# Antibody Fv edits against a cupin type-2 domain-containing protein

The target was a cupin type-2 domain-containing protein.

Target sequence: MTTLENSVIFDKGELITNDYFIGNAYLKMLVPEDTVYNCPIGNVTFEPGARNNWHIHDGGQILLVTGGTGYYQEEGQPAKLLKEGDVVTIPKDVKHWHGATKDSWFVHLAISTNVELGGTTWLEPVSDEHYDKL

Starting Fv, numbered sequentially along each chain: VH: EVQLVQSGAEVKKPGASVKVSCKASGYTVAKYFTHWVRQAPGQGLEWIGYIYPRYDSITYRRKFQGRVTMTADTSTSTVYMELSSLRSEDTAVYYCARTERSASYFDYWGQGTLVTVSS VL: DVQVTQSPSSLSASVGDRVTITCRSSQSLKDLMGKDTLSWYLHKPGKAPQLLIYEGSKRFSGVPDRFSGSGSGTDFTLTISSLQPEDFATYYCQQYYSTPPTFGQGTKVEIK

Backbone model:
Amino acid sequence: MTTLENSVIFDKGELITNDYFIGNAYLKMLVPEDTVYNCPIGNVTFEPGARNNWHIHDGGQILLVTGGTGYYQEEGQPAKLLKEGDVVTIPKDVKHWHGATKDSWFVHLAISTNVELGGTTWLEPVSDEHYDKL
Amino acid sequence: EVQLVQSGAEVKKPGASVKVSCKASGYTVAKYFTHWVRQAPGQGLEWIGYIYPRYDSITYRRKFQGRVTMTADTSTSTVYMELSSLRSEDTAVYYCARTERSASYFDYWGQGTLVTVSS
Amino acid sequence: DVQVTQSPSSLSASVGDRVTITCRSSQSLKDLMGKDTLSWYLHKPGKAPQLLIYEGSKRFSGVPDRFSGSGSGTDFTLTISSLQPEDFATYYCQQYYSTPPTFGQGTKVEIK
């Protein structure tokens, strides 16, 4: 039994195998795309040190932190430390990233909003140099 | 019409730098990813990196990190790639190409720029 | 890096022939939305490469319907149903699943 497996509310899902993530991250779609609700919801789990690339959500996004400790950072702003119970509302057209701290798993729900405006525009990796200074 | 027009052929000595231009027309260059891809004689196509001016996003393939610089001048609709510390194995045709997303198919390409590095 | 490998490396054909070229990926090229992240290009020396097929099977605007793409996941095929004189060129597959994008080694289609 893994140390994180029983600390989360929702299924961890499957390993994300594209390179828009640094380190290992997992996704389980709880509310899929292409339903009448137009509000896809994924459960996202990051291993310690794992994070996504810089990116943009064309319709914005909402994060609900359900476990562990992570970062959220907008371009040009200090990184914000996140913990269980925190809510992040990510505006449209804002370059940002999020992921786990070096020493903790990080788990959040990702709620896609205004999906008719588009999806995710993936940008450059969050470098080790940038991440290690946090 | 979407069109990408590149600067002319270059002959360089080892250790020099080369700066290749890619002038875009028919679209707003800042709103697209402009990639550079090269093909050495008898070799396949090798991706170098991209620049996306709207969000100041630049990514280089690891082997070129430290030797390549990509810039854009949106007022002239021109993207540049500069490769420094040239070696004979950098002899290639260099293409610019565009995508709508960072990972996507290349919908339009430039005609290519031959860079020859004399040993 | 994700690898893509083409077969054959070259072939000889006559105008009117049906030509098939295969591309195999080291891993599935399906993205999270189930789309195949595989494209095909035509390239002639001294010319810009031309996009033929994207998403494994979708023909790009202006591409003649004799060009078709098929396959899914790890195995893809480009088919030219009736080879024309302008189709003698080198063909490349390319994955855009992840960075760096990578290309097959090319298939040179030569006149018999």

All structures and binding effects here are computed estimates that would need confirming by experiment.

## Heavy S102→V / light T99→A

Modelling indicated that heavy S102→V / light T99→A weakened the interface. Heavy S102 had hydrogen-bonded to the backbone of target W122, and the light T99 backbone to target D19. Valine has no hydroxyl for the first bond, a possible cause, but this design could not be placed reliably on the target. The starting Fv remained the parent sequence.

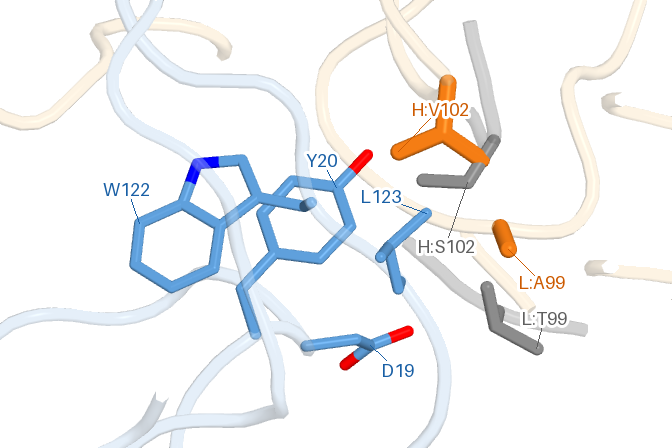
Heavy S102→V / light T99→A near target D19, Y20, W122 and L123, with old side chains gray, new ones orange and target residues blue. Only one of the repeated predictions is pictured each time, with dashes for its possible hydrogen bonds; only those that persist from model to model count as bonds in the text.

## Heavy F33→Y / Y55→L / I58→V

Heavy F33→Y / Y55→L / I58→V was predicted to give a poorer binder than the parent sequence. Heavy F33 had rested against target T121 and L123, while heavy I58 grazed target E124. Heavy Y55 had covered target I56 and L123 and hydrogen-bonded to target D93. Losing its ring and hydroxyl may have mattered, though no dependable pose emerged.

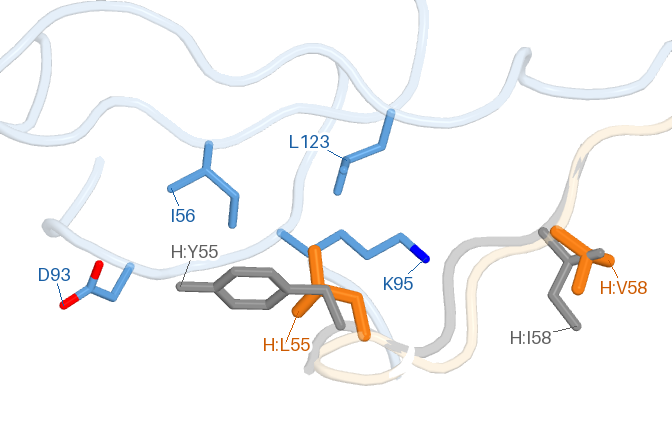
Heavy Y55→L / I58→V laid onto the parent pose, near target I56, D93, K95 and L123.

## Heavy R54→W / Y55→T / light T99→Y

Next came heavy R54→W / Y55→T / light T99→Y. Relative to the parent sequence, predicted affinity was lowered, and the placement became uncertain. Threonine was probably too short to span target I56, D93 and L123 as heavy Y55 had. The other edits put large rings at positions bordering target D93 and D19, so crowding was also possible.

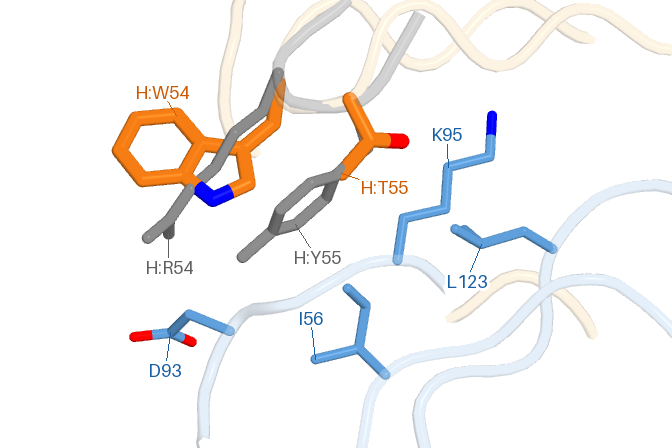
Heavy R54→W / Y55→T laid onto the parent pose, near target I56, D93, K95 and L123.

## Heavy Y50→F

If heavy Y50→F went ahead, the parent sequence was expected to remain the better binder. This CDR-H2 tyrosine had only brushed target L123 and E124, yet removing its hydroxyl left no trustworthy pose. That suggested a polar role that its slight contacts did not reveal.

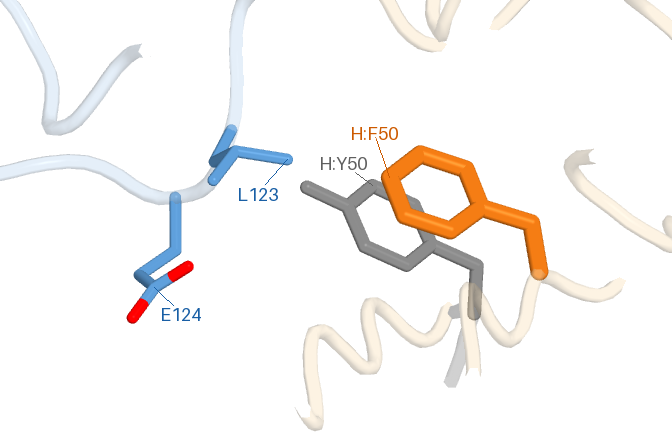
Heavy Y50→F beside target L123 and E124.

## Light M33→I

Compared with the parent sequence, the design carrying light M33→I showed essentially no change in predicted affinity. The CDR-L1 methionine had skimmed target E33, and isoleucine made no lasting contact, so there was apparently little to lose. The edit was not kept.

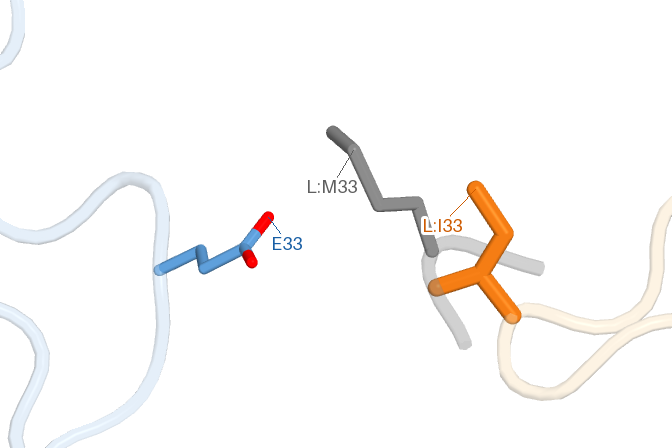
Light M33→I beside target E33.

## Heavy S57→V / I58→N / light Y97→N

Relative to the parent sequence, heavy S57→V / I58→N / light Y97→N was predicted to bind worse. Heavy S57 had hydrogen-bonded to the side chain and backbone of target E124, which heavy I58 only grazed. Light Y97 had lain against target T17 and N18, hydrogen-bonding to each. Losing either the serine hydroxyl or the tyrosine could explain why the design had no settled pose.

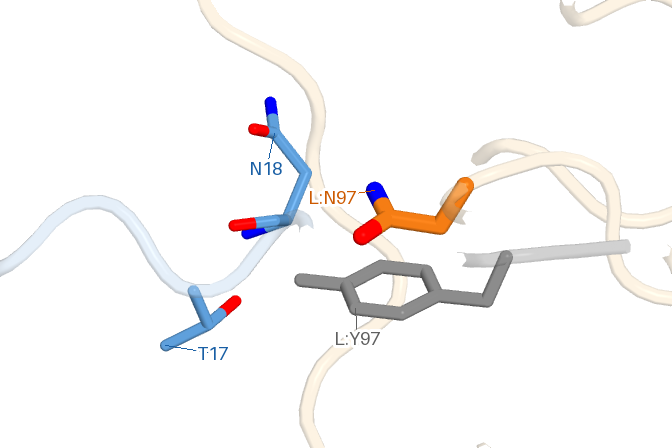
Light Y97→N beside target T17 and N18.

## Light L32→I

The model indicated that light L32→I weakened the interface. The CDR-L1 leucine had made a hydrophobic contact with target L27, and the edited design could not be positioned with confidence. Isoleucine is similarly nonpolar but branches nearer the backbone, so shape probably mattered here.

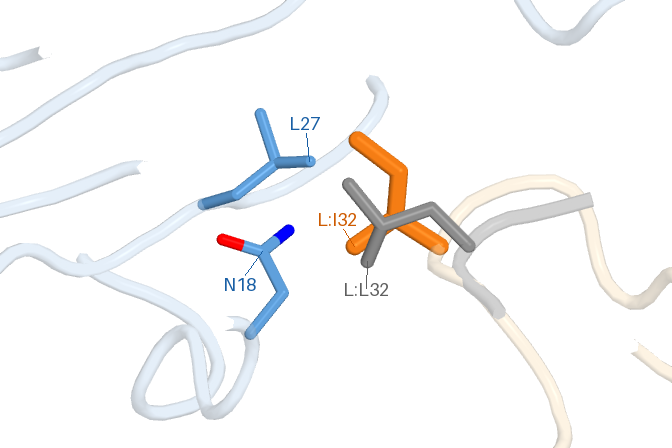
Light L32→I beside target N18 and L27.

## Heavy A103→W / light Q27→H / S98→H

With heavy A103→W / light Q27→H / S98→H, the Fv was modelled as a poorer binder than the parent sequence. Heavy A103 had sat against target Y20 and light S98 against target D19, while light Q27 just reached target T17. Rings may not have fitted where two small residues had been, but no reliable structure was available to check.

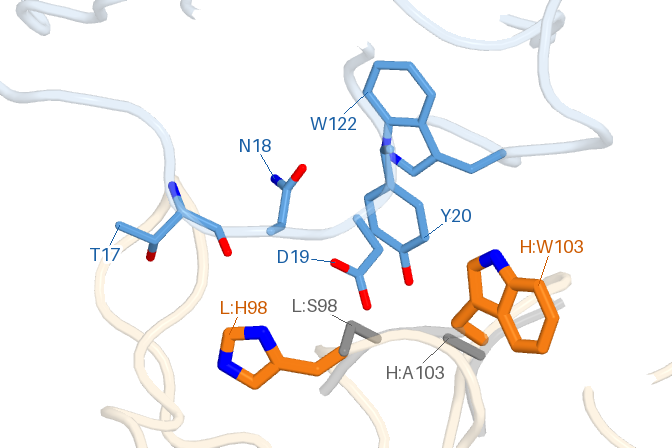
Heavy A103→W / light S98→H near target T17, N18, D19, Y20 and W122.

## Heavy A103→M / light S98→R

Another design carried heavy A103→M / light S98→R. Its computed affinity fell below that of the parent sequence, and its pose was unresolved. Arginine might have paired with target D19, but both edits again enlarged small residues facing target D19 and Y20, consistent with limited room there.

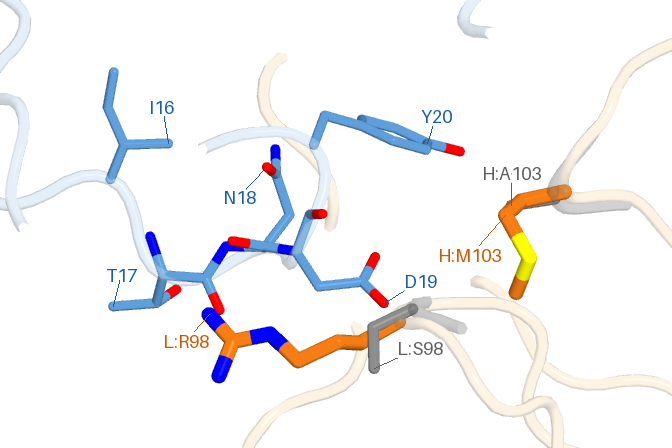
Heavy A103→M / light S98→R laid onto the parent pose, near target I16, T17, N18, D19 and Y20.

## Heavy D56→N / S57→R / S102→V

With heavy D56→N / S57→R / S102→V applied, the parent sequence was expected to be the better binder. Heavy D56 had only skirted target K95 and E124, but the two serines had hydrogen-bonded to target E124 and W122. Arginine's charge apparently did not make up for the lost hydroxyls, although the new contacts could not be determined.

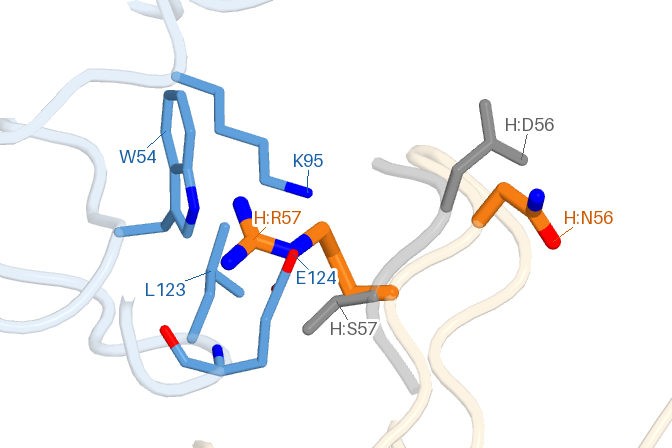
Heavy D56→N / S57→R laid onto the parent pose, near target W54, K95, L123 and E124.

## Heavy P53→I / D56→S / R101→N

Compared with the parent sequence, the design carrying heavy P53→I / D56→S / R101→N showed a gain in predicted affinity. In CDR-H3, R101 had held no steady contact, whereas N101 hydrogen-bonded to the backbone of target T120 and W122 and leaned on target T121. A short amide suits exposed backbone because it both donates and accepts hydrogen bonds.

Heavy position 53 still made no stable contact, and heavy position 56 still skirted target K95 and E124, but either edit could have helped through loop shape. This design became the parent sequence.

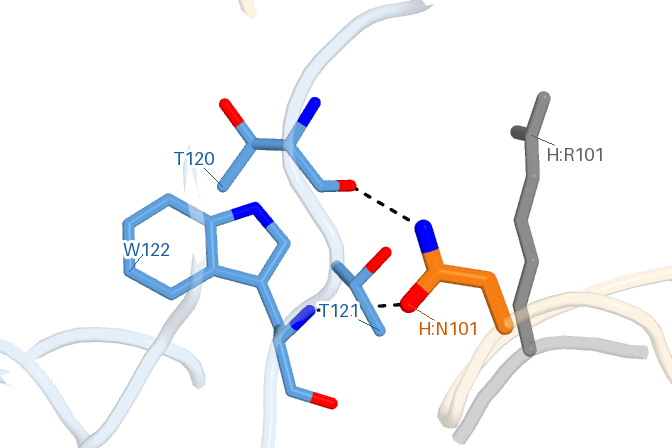
Heavy R101→N beside target T120, T121 and W122.

## Heavy R54→K

Relative to the parent sequence, heavy R54→K was predicted to bind about the same. Both positively charged side chains only grazed target D93. Nearby, close contact with target T121 passed from heavy N101 to heavy Y52, perhaps an even trade. The edit was not kept.

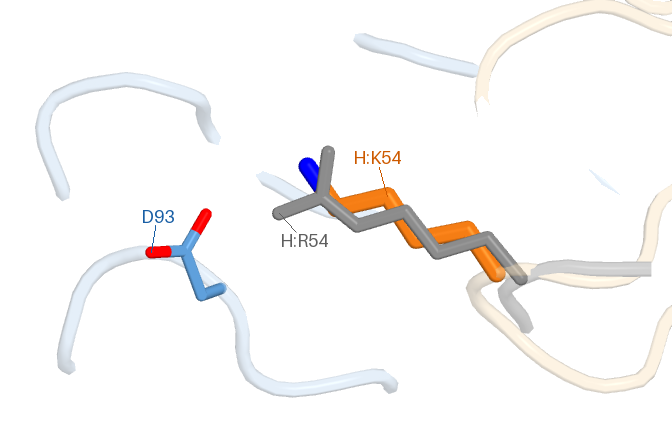
Heavy R54→K beside target D93.

## Heavy T99→Q / N101→R

Modelling indicated that heavy T99→Q / N101→R greatly strengthened the interface. Heavy R101 replaced the asparagine's backbone bonds with salt bridges to target D58 and D93. Heavy S102 switched its hydrogen bond from target W122 to D58, and heavy Y55 from the side chain of target D93 to its backbone. Heavy Y50 gained a bond to the target E124 backbone, while heavy A103 lost its packing against target Y20.

The same arginine had made no steady contact in the starting Fv, so its reach to the acidic pair probably depended on its surroundings. Heavy Q99, like the threonine before it, had no stable target contact, but may have repositioned CDR-H3, perhaps helped by heavy I53 and S56. This design became the parent sequence.

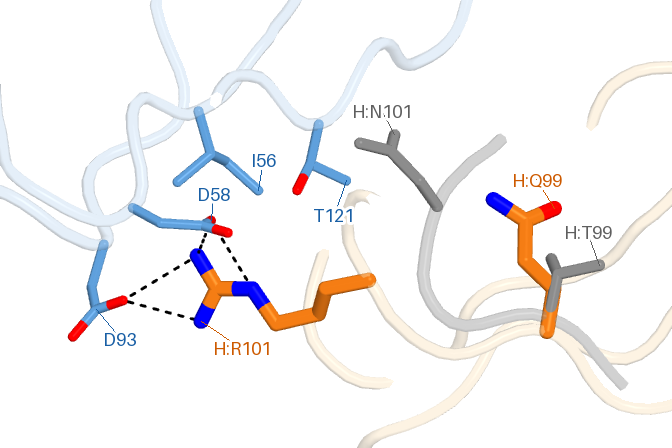
Heavy T99→Q / N101→R, with the old binder laid onto the new pose, near target I56, D58, D93 and T121.

## Heavy S57→T / light T99→F

Heavy S57→T / light T99→F was predicted to give a far poorer binder than the parent sequence. Heavy T57 still met target L123 and bonded to the target E124 side chain, but both it and heavy Y50 lost their bonds to that residue's backbone, possibly through crowding by the added methyl. Light F99 pressed against target Y20, which threonine had only brushed, and light S98 gained contact with target D19. Either edit could have caused the loss, and neither was kept.

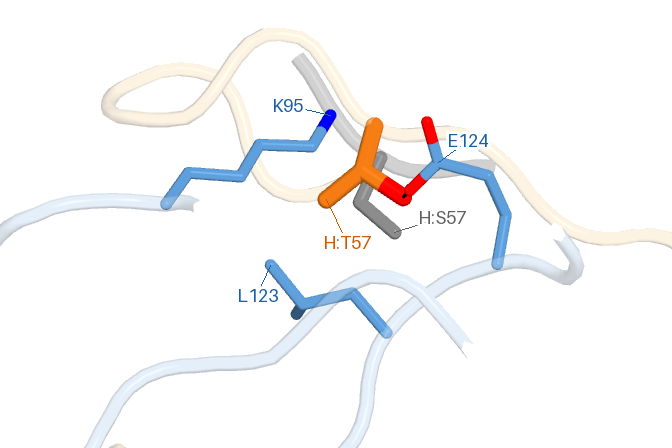
Heavy S57→T beside target K95, L123 and E124.

## Light Y96→M

Next came light Y96→M. Relative to the parent sequence, predicted affinity was raised. Both side chains at this CDR-L3 position only skimmed target Y20, and heavy Y55 lost its bond to the target D93 backbone, so the contacts did not explain the gain. This design became the parent sequence.

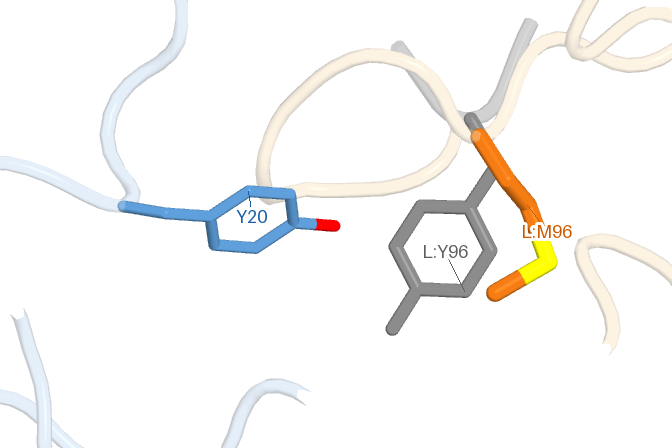
Light Y96→M beside target Y20.

## Heavy Y55→F / light M96→Q

If heavy Y55→F / light M96→Q went ahead, the design was expected to roughly match the parent sequence. Heavy F55 still lay against target I56, D93 and L123, and kept its backbone bond to target K95 while losing the packing there. Light Q96 grazed target Y20 as methionine had, and light M33 gained contact with target M29. The ring at heavy 55 thus seemed more important than its hydroxyl, though the edits could have offset each other. Neither was kept.

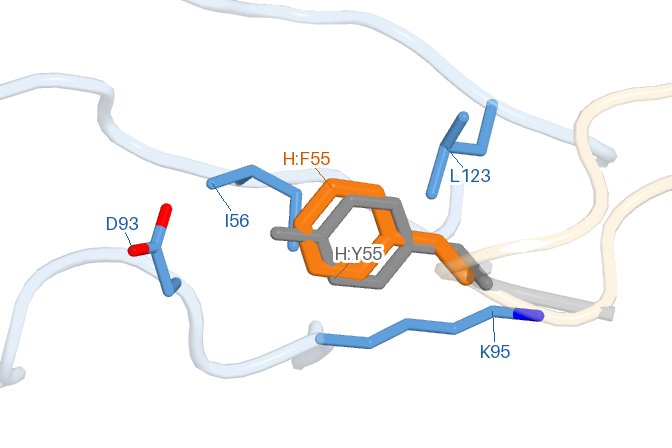
Heavy Y55→F beside target I56, D93, K95 and L123.

## Heavy P53→I / D56→S / T99→Q / light Y96→M

The best design carried these net edits and was predicted to bind far better than the starting Fv, with a confidently modelled interface.

Final sequence: VH: EVQLVQSGAEVKKPGASVKVSCKASGYTVAKYFTHWVRQAPGQGLEWIGYIYIRYSSITYRRKFQGRVTMTADTSTSTVYMELSSLRSEDTAVYYCARQERSASYFDYWGQGTLVTVSS VL: DVQVTQSPSSLSASVGDRVTITCRSSQSLKDLMGKDTLSWYLHKPGKAPQLLIYEGSKRFSGVPDRFSGSGSGTDFTLTISSLQPEDFATYYCQQMYSTPPTFGQGTKVEIK

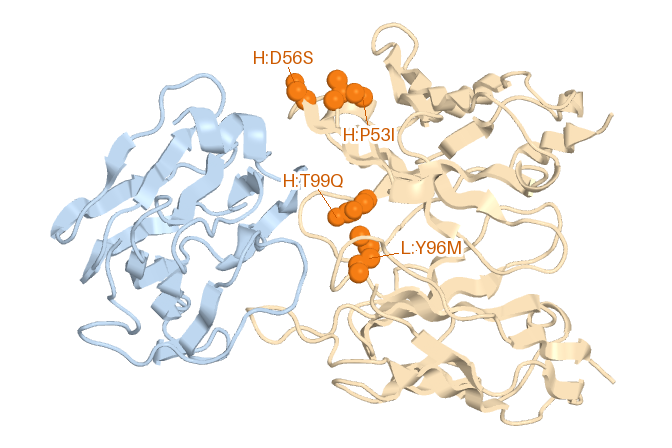
The whole final complex, with the target pale blue, the binder pale orange and side chains that differ from the start as orange spheres.

## What the predictions favored

On the heavy chain, the predictions favored aromatic rings at 33, 52 and 55 around target L123, with the hydroxyls of heavy Y50 and S57 bonding to target E124. They also favored heavy R101 bridging target D58 and D93, in the company of heavy I53, S56 and Q99. Small, polar heavy S102 bonded to target D58, G119 and T121.

On the light chain, they favored L32 against hydrophobic target I16, F21 and L27, and a positive charge at light K35 opposite target E33. Light Q27, Y97, S98 and T99 supplied hydrogen bonds along the target T17–D19 loop, and methionine was preferred to tyrosine at light 96.

The clearest edits to avoid were heavy Y50→F and light L32→I, each predicted to weaken binding on its own. Combined edits argued, less directly, against removing the ring at heavy 55 or light 97, replacing serine at heavy 57 or 102, and adding bulk at heavy 103 or light 98 and 99.